# Substitutions in a minibinder against a plasmid stabilization protein

The target is a plasmid stabilization protein from *Desulfonatronum*.

Target sequence: MKQVWFYPDAEIEMTEAAAFYEKQQSDLGKRFLTAVQDAVNRIVINPRLYPAVELDVRRCLTKTFPVGVLFRERPDEIIVVAVMHLHRYPNYWKHRNTTPPHPIKL

Starting binder sequence: QSEEDDFDPEEYLFVFEIQVRGAEEEGMSYDEAIEDILEFAEENFEQQRAEAEDEEEADRAERRYRAYVAEVRARAEARRAAQ

Folding the sequences together gives this model.
Amino acid sequence: MKQVWFYPDAEIEMTEAAAFYEKQQSDLGKRFLTAVQDAVNRIVINPRLYPAVELDVRRCLTKTFPVGVLFRERPDEIIVVAVMHLHRYPNYWKHRNTTPPHPIKL
Amino acid sequence: QSEEDDFDPEEYLFVFEIQVRGAEEEGMSYDEAIEDILEFAEENFEQQRAEAEDEEEADRAERRYRAYVAEVRARAEARRAAQ
């Protein structure tokens, strides 16, 4: 199975979104993280199911939350480029494609 | 009888209310927020249909989507009437 790595900014987006939801309701941040993990699991199972949104970046939507998980497929890994809320400027993550030499591995 | 459906309409609607508040706090009109939410719901349904392993799973995804859209539209109508 492919390893999953997050770009640093994608990890920050995920943790900030979890904190935001937790402030709305106890345990809602945990449910958000579960939804992201579920999306990541679906990506790992069949990454090519999800259409490309730009070049080699694909998007898998969480089921309940208004969030897309943007990712790249590599031979041995999935790299999460962004954890994007619906209302963000659609191309705000594009500079990330040209920059980080190594994602944070967890 | 709808079985094996992990759909929780209360959670979806609670998250909907959070989405609306967030969009309005960022300066979007209510109608713009509703339009975005419905657009995302349609995209999510199309994704769930593509992920479906059989017709029963696809039908459940469609029923959940239609129910959600109906509720969002009802809430939007009620809000406009209250203004």
């Amino acid at each position: 199975m492919k390893q999953v790595w997050f770009y640093p900014d994608a990890e920050i987006e995920m943790t900030e979104a979890a904190a935001f939801y937790e402030k709305q309701q106890s345990d809602l941040g945990k449910r958000f993280l579960t939804a992201v993990q579920d999306a990541v699991n679906r990506i790992v199972i069949n990454p090519r199911l999800y259409p490309a949104v730009e070049l080699d970046v694909r998007r898998c939507l969480t089921k309940t939350f208004p969030v897309g998980v943007l990712f790249r497929e590599r031979p041995d890994e999935i790299i999460v480029v962004a954890v994007m809320h619906l209302h963000r400027y659609p191309n705000y993550w594009k500079h990330r494609n040209t920059t980080p030499p190594h994602p944070i591995k967890l | 009888q709808s079985e094996e459906d992990d759909f929780d309409p209360e959670e979806y609607l609670f998250v909907f209310e959070i989405q609306v508040r967030g969009a309005e706090e960022e300066g979007m009109s209510y109608d713009e927020a509703i339009e975005d939410i419905l657009e995302f719901a349609e995209e999510n349904f199309e994704q769930q249909r593509a992920e479906a392993e059989d017709e029963e799973e696809a039908d459940r995804a469609e029923r959940r989507y239609r129910a959600y859209v109906a509720e969002v539209r009802a809430r939007a109508e009620a809000r406009r009437a209250a203004q």

Every structure and outcome here is a computed view of the interface, not a laboratory measurement.

## Trial 1: E43H and E51R

With E43H and E51R introduced, the binder's predicted affinity falls far below the baseline, our starting design. There, binder Glu43 and Glu51 form salt bridges with target Arg59 and Arg42, respectively. The variant cannot be placed reliably, plausibly because it loses both acids and brings a positive charge toward Arg42. The baseline stands.

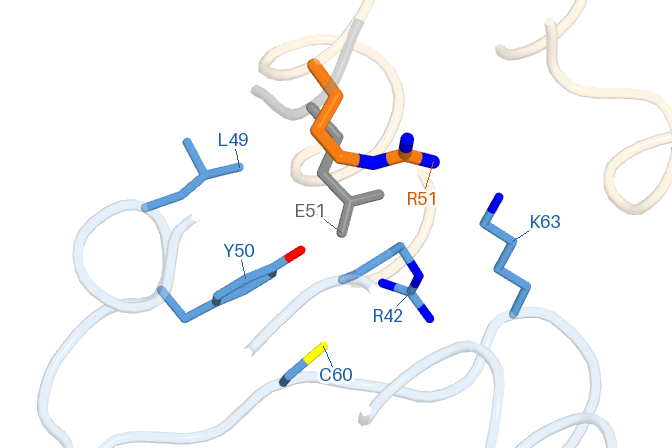
E51R, with the old side chain gray, the new one orange, and target residues including Arg42, Leu49 and Tyr50 blue. Each close-up shows one of several predicted models, with close polar atoms joined by dashes; the description keeps to bonds found in a majority of the models.

## Trial 2: E11Q and Q47L

E11Q and Q47L send predicted binding sharply down and are discarded. In the baseline, binder Glu11 pairs with target Arg31, and binder Gln47 hydrogen-bonds to the backbone of target Leu61. The variant has no trustworthy docking, but glutamine lacks the charge and leucine the polar tip, so either loss could matter.

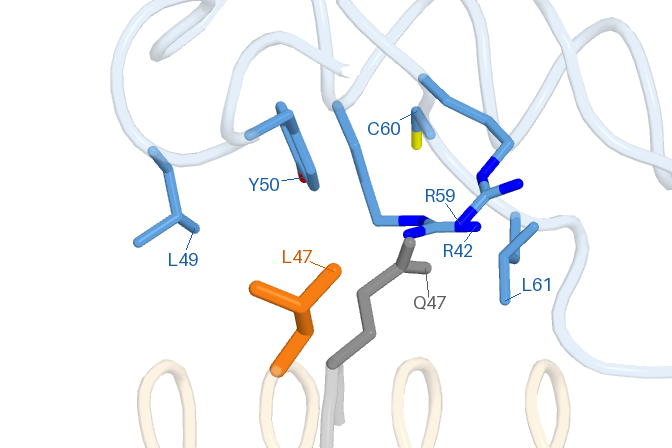
Q47L beside target Tyr50, Cys60 and Leu61.

## Trial 3: I18S and E26H

Predicted affinity for the I18S and E26H variant drops steeply, so neither is kept. Binder Ile18 rests against target Phe20, Tyr21 and Gln24, which the small, polar serine only grazes. Lost hydrophobic packing is a likely cost, and binder His26 offers little in return, just brushing target Arg88.

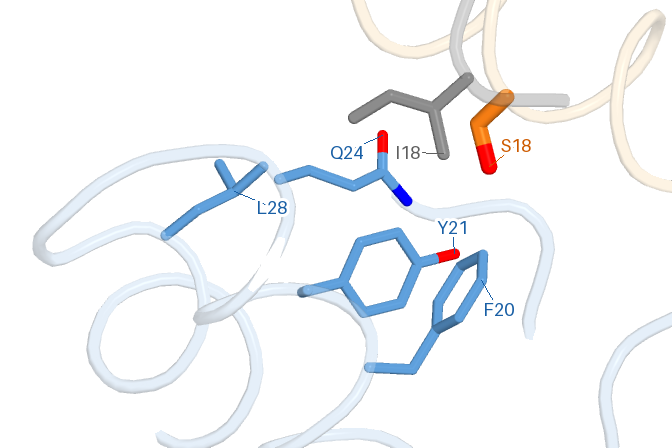
I18S facing target Phe20, Tyr21 and Gln24.

## Trial 4: E11I and E51Q

In this binder, E11I and E51Q greatly reduce predicted binding and are set aside. Binder Ile11 packs against target Leu28 and Arg31, and binder Gln51 hydrogen-bonds to target Arg42 and Tyr50. Both keep contact but lose their salt bridges, suggesting that charge matters, even though binder Asp8 now pairs with Arg31.

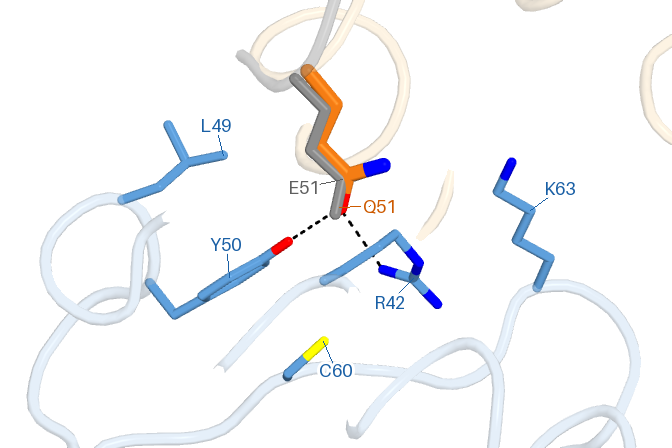
E51Q near target Arg42, Leu49 and Tyr50.

## Trial 5: F40I and E43R

Once F40I and E43R are introduced, the binder is predicted to be weaker, and the baseline stays. Binder Phe40 spans target Leu61, Phe65, Pro66 and Leu86, whereas isoleucine reaches only Pro66 and Leu86. Binder Arg43 puts a like charge beside target Arg59 where a salt bridge used to be. Thinner packing and repulsion may both contribute.

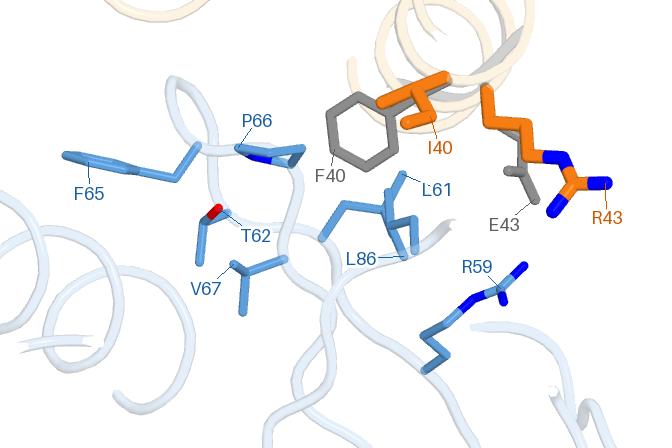
F40I and E43R with target Arg59, Leu61, Phe65, Pro66 and Leu86.

## Trial 6: N44D and Q47W

With N44D and Q47W, computed affinity falls a long way, and both are dropped. Binder Asn44 hydrogen-bonds to the target backbone at Thr62 and Lys63, while aspartate, which has no side-chain donor, hardly makes contact. Binder Trp47 lies against target Tyr50 and Pro51 without the glutamine's bond to Leu61. The second helix seems to lose its hold on the target backbone.

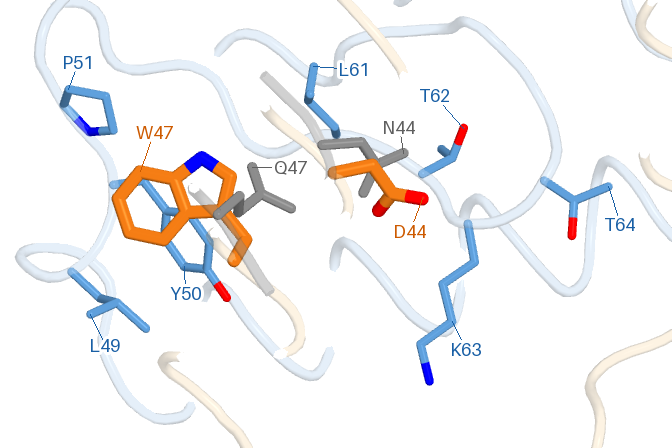
Q47W and N44D along target Tyr50, Pro51, Leu61, Thr62 and Lys63.

## Trial 7: I18M and E51R

I18M and E51R leave predicted binding far below the baseline and are not retained. No dependable complex emerges. Charge reversal opposite target Arg42 is again a suspect, though flexible methionine may also fit target Phe20 and Tyr21 less well than isoleucine.

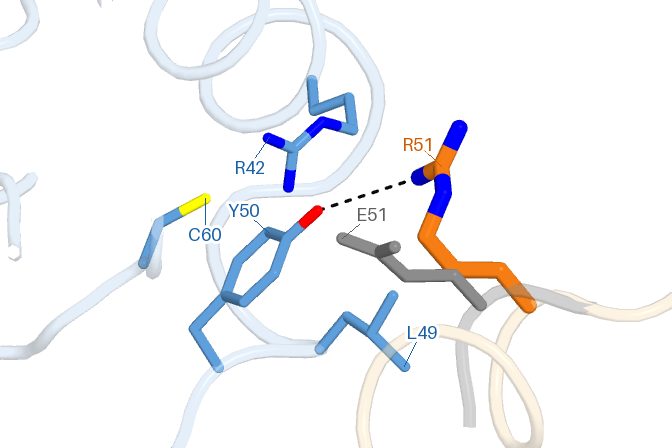
E51R opposite target Arg42, Leu49 and Tyr50.

## Trial 8: F14W and Q47I

Predicted affinity for the F14W and Q47I variant goes down sharply, leaving the baseline unchanged. Binder Phe14 normally touches target Gln25 and Leu28, and binder Gln47 sits against target Tyr50, Cys60 and Leu61. The new arrangement is too uncertain to read, although an isoleucine side chain cannot supply the hydrogen bond to the Leu61 backbone.

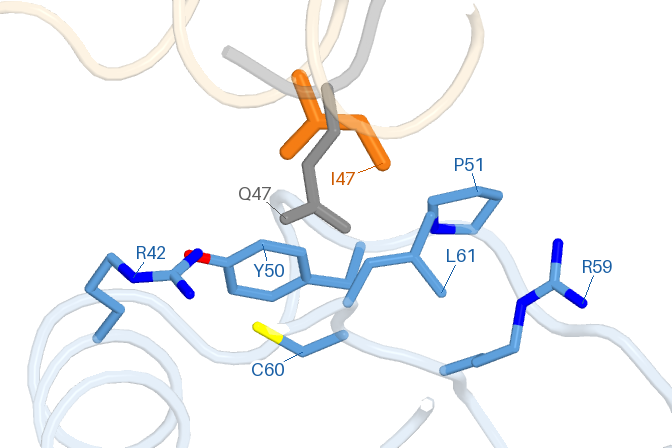
Q47I near target Tyr50, Cys60 and Leu61.

## Trial 9: M28L and E51D

Here M28L and E51D severely reduce modelled binding, and neither carries forward. Binder Leu28 loses the methionine's contact with target His87. Binder Asp51 preserves the bonds to target Arg42 and Tyr50 but no longer packs against Leu49. Length may therefore matter alongside charge, though the loop substitution could equally be responsible.

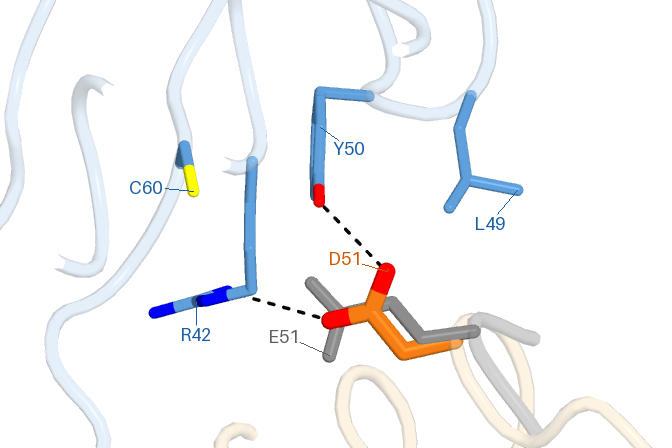
E51D beside target Arg42, Leu49 and Tyr50.

## Trial 10: Y12F and E26L

Once Y12F and E26L are in, the binder is expected to be weaker, so the baseline holds. Binder Tyr12 packs against target Lys63 and Thr64 and hydrogen-bonds to the Lys63 backbone. Phenylalanine makes no lasting contact, perhaps for want of the hydroxyl. Binder Leu26 only skims target His87, and binder Glu11 loses its salt bridge.

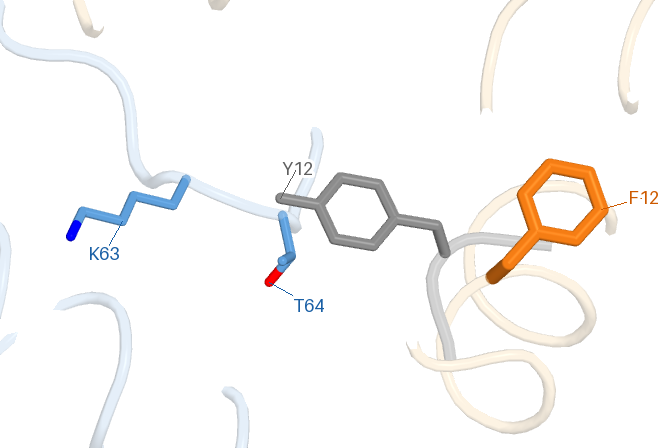
Y12F next to target Lys63 and Thr64.

## Trial 11: F14W and Q47E

With F14W and Q47E introduced, predicted affinity holds about steady, and the pair is not adopted. Binder Trp14 keeps the phenylalanine's partners. Binder Glu47 retains the glutamine's packing and backbone bond to target Leu61, adding a salt bridge to target Arg42. This variant differs from trial 8 only at position 47, so glutamate is strongly favored over isoleucine there, probably for those polar contacts.

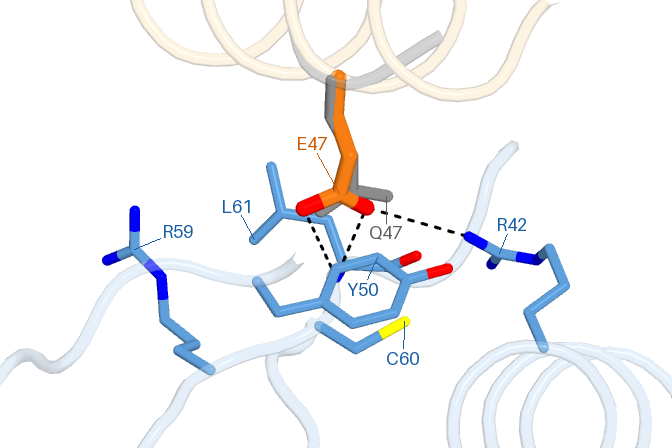
Q47E with target Arg42, Tyr50, Cys60 and Leu61.

## Trial 12: V15I and Q19S

V15I and Q19S bring predicted binding up, and this variant becomes the baseline. Binder Ile15 meets target Thr64 and Phe65 as valine does, while binder Ser19 largely withdraws from target Pro66. Binder Phe40 and Glu43 gain packing against target Val67 and Leu61, respectively. The helices may settle more snugly, but neither substitution can be credited alone.

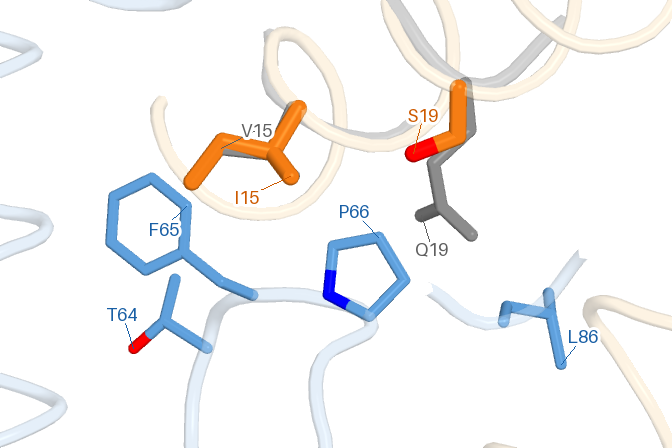
V15I and Q19S near target Thr64, Phe65 and Pro66.

## Trial 13: G22F and N44Q

Predicted affinity for the G22F and N44Q variant goes up, and both join the baseline. Binder Gln44 keeps the backbone bond to target Thr62 and bonds to Phe65 in place of Lys63, while binder Phe22 only brushes target Phe20. Binder Asp6, Phe7 and Gln48 pick up target Arg31, Thr64 and Lys63, respectively, although binder Phe40 leaves Phe65. The longer amide may suit this target loop better, but its effect is not isolated.

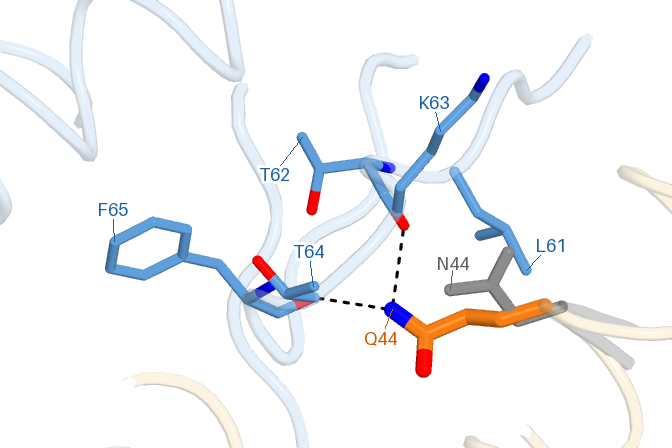
N44Q along target Leu61 through Phe65.

## Trial 14: E3P and E51F

In this binder, E3P and E51F greatly reduce predicted binding and are discarded. Binder position 3 has no stable target contact before or after. Binder Phe51 still lies against target Leu49 and Tyr50 but loses the Arg42 salt bridge and Tyr50 hydrogen bond, which seems the likelier cause.

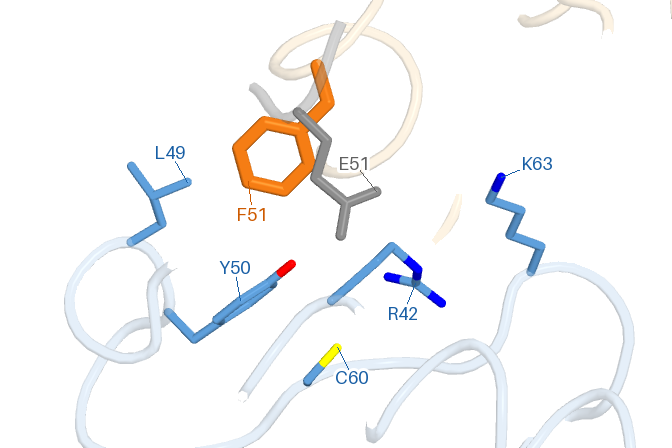
E51F facing target Arg42, Leu49 and Tyr50.

## Trial 15: E11G and F14Y

Once E11G and F14Y are introduced, modelled binding weakens, and neither is kept. Binder Gly11 gives up the salt bridge to target Arg31 and packing against Leu28, and may also loosen the helix. Binder Tyr14 adds a hydrogen bond to the backbone of target Gln24, apparently too little to compensate.

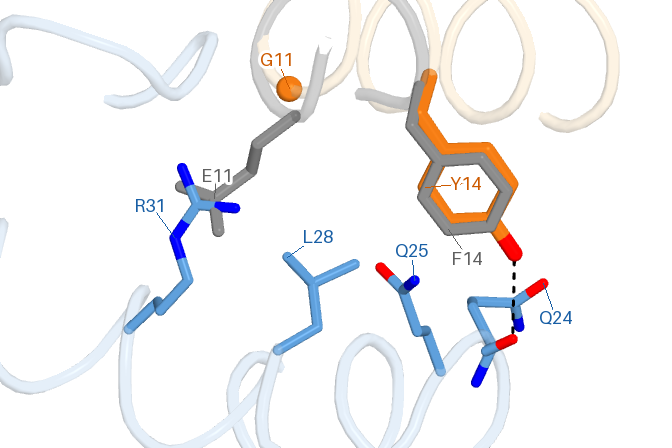
F14Y and E11G with target Gln24, Gln25, Leu28 and Arg31.

## Trial 16: D8F and A50L

With D8F and A50L, predicted affinity falls steeply, and the baseline stays. Binder Phe8 loses only a glancing contact with target Arg31, and binder Leu50 gains packing against target Leu49, so the local contacts explain little. Binder Asp6 and Phe7 also let go of the target, which may reflect a disturbed N-terminal loop.

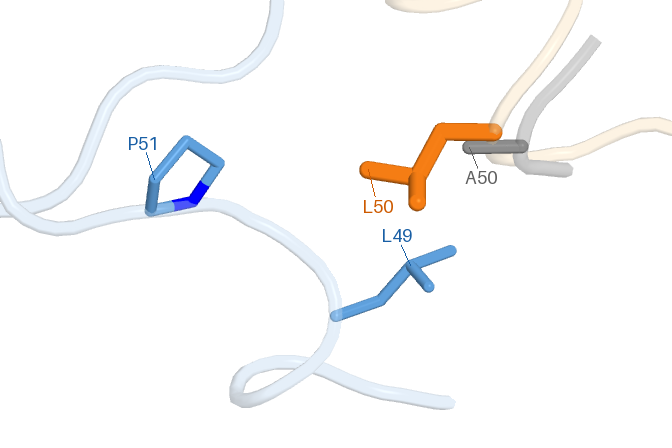
A50L beside target Leu49 and Pro51.

## Trial 17: M28T and F40Y

M28T and F40Y take computed binding far below the baseline and are dropped. Binder Tyr40 keeps the ring's packing and adds hydrogen bonds to the target backbone at Val67 and Gly68, while binder Thr28 loses target His87. That loss, or the cost of burying a hydroxyl, could outweigh the new bonds.

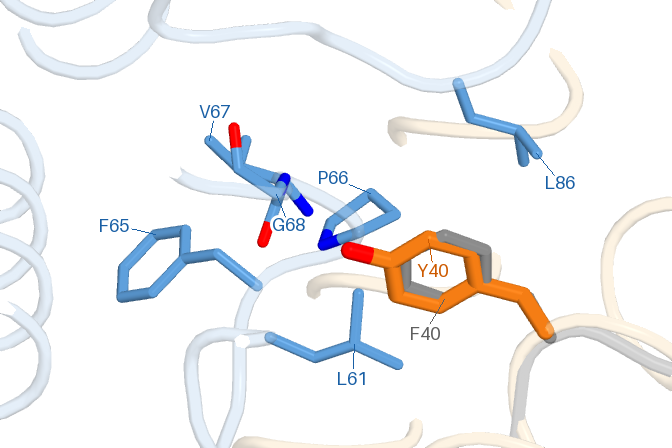
F40Y among target Leu61, Pro66, Val67, Gly68 and Leu86.

## Trial 18: I15M and I18S

Predicted affinity for the I15M and I18S variant drops sharply, so neither carries forward. Binder Met15 touches target Thr64 instead of Phe65. Binder Ser18 keeps target Phe20 but loses Tyr21 and Gln24. As in trial 3, poorer coverage of the target's aromatic residues is a reasonable explanation.

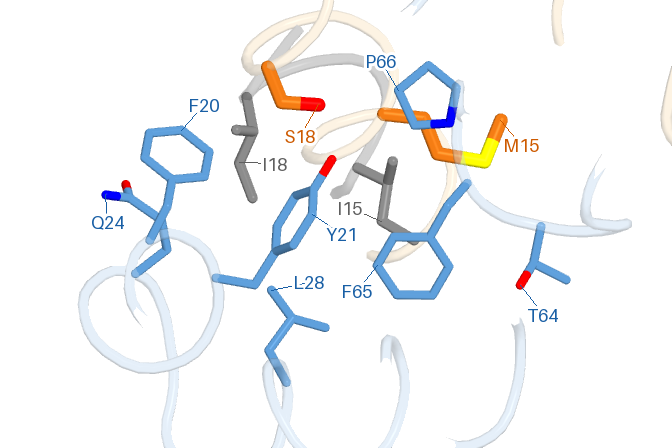
I18S and I15M with target Phe20, Tyr21, Gln24, Thr64 and Phe65.

## Trial 19: Q44R and Q47E

Here Q44R and Q47E greatly reduce predicted binding, and the baseline stands. Binder Glu47 makes the same contacts as in trial 11, where it appears tolerated, so suspicion falls on binder Arg44. It bonds to the target backbone from Lys63 to Phe65 but abandons Leu61 and Thr62, and may be too long or too positive for this site.

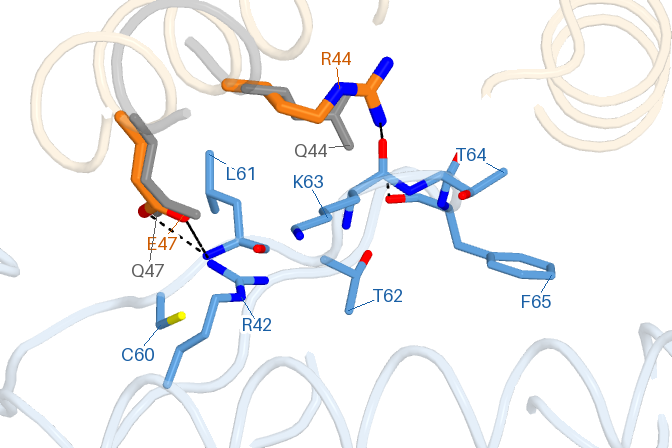
Q47E and Q44R near target Arg42 and Cys60 through Phe65.

## The resulting design and what the target wants

The best design is that of trial 13, carrying V15I, Q19S, G22F and N44Q. It is predicted to bind far better than the start, with a confidently modelled interface.

Final binder sequence: QSEEDDFDPEEYLFIFEISVRFAEEEGMSYDEAIEDILEFAEEQFEQQRAEAEDEEEADRAERRYRAYVAEVRARAEARRAAQ

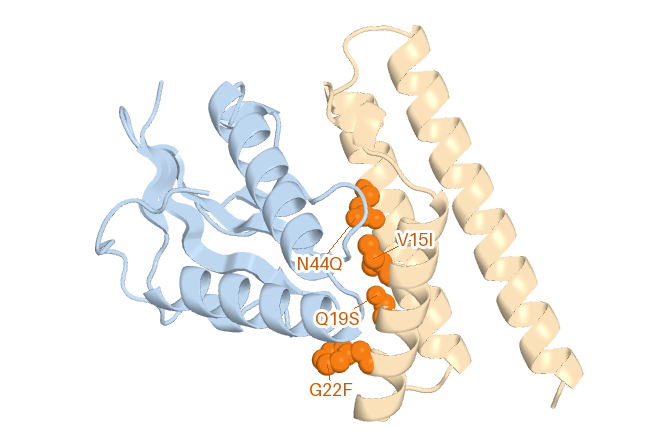
The whole final complex, with the target pale blue, the binder pale orange and side chains that differ from the start as orange spheres.

The predictions favor a hydrophobic center: binder Phe14 against target Leu28, Ile15 against target Phe65, Ile18 against target Phe20 and Tyr21, and Phe40 against target Leu61, Pro66, Val67 and Leu86. Binder Met28 and Asp36 hold target His87.

Around that center, they favor acids facing the target's arginines, with binder Glu11, Glu43 and Glu51 meeting Arg31, Arg59 and Arg42, respectively. They also favor side chains that hydrogen-bond to the target backbone around Leu61 and Thr62: an amide at binder position 44, and glutamine or possibly glutamate at 47.

Because substitutions come in pairs, most individual preferences remain inferences. Still, the predictions argue against removing or reversing those binder charges, replacing Glu51 or Met28, shrinking Ile18 or Phe40, charging position 44, or making position 47 hydrophobic. Extra hydrogen bonds alone do not ensure tighter predicted binding when established contacts are lost along the way.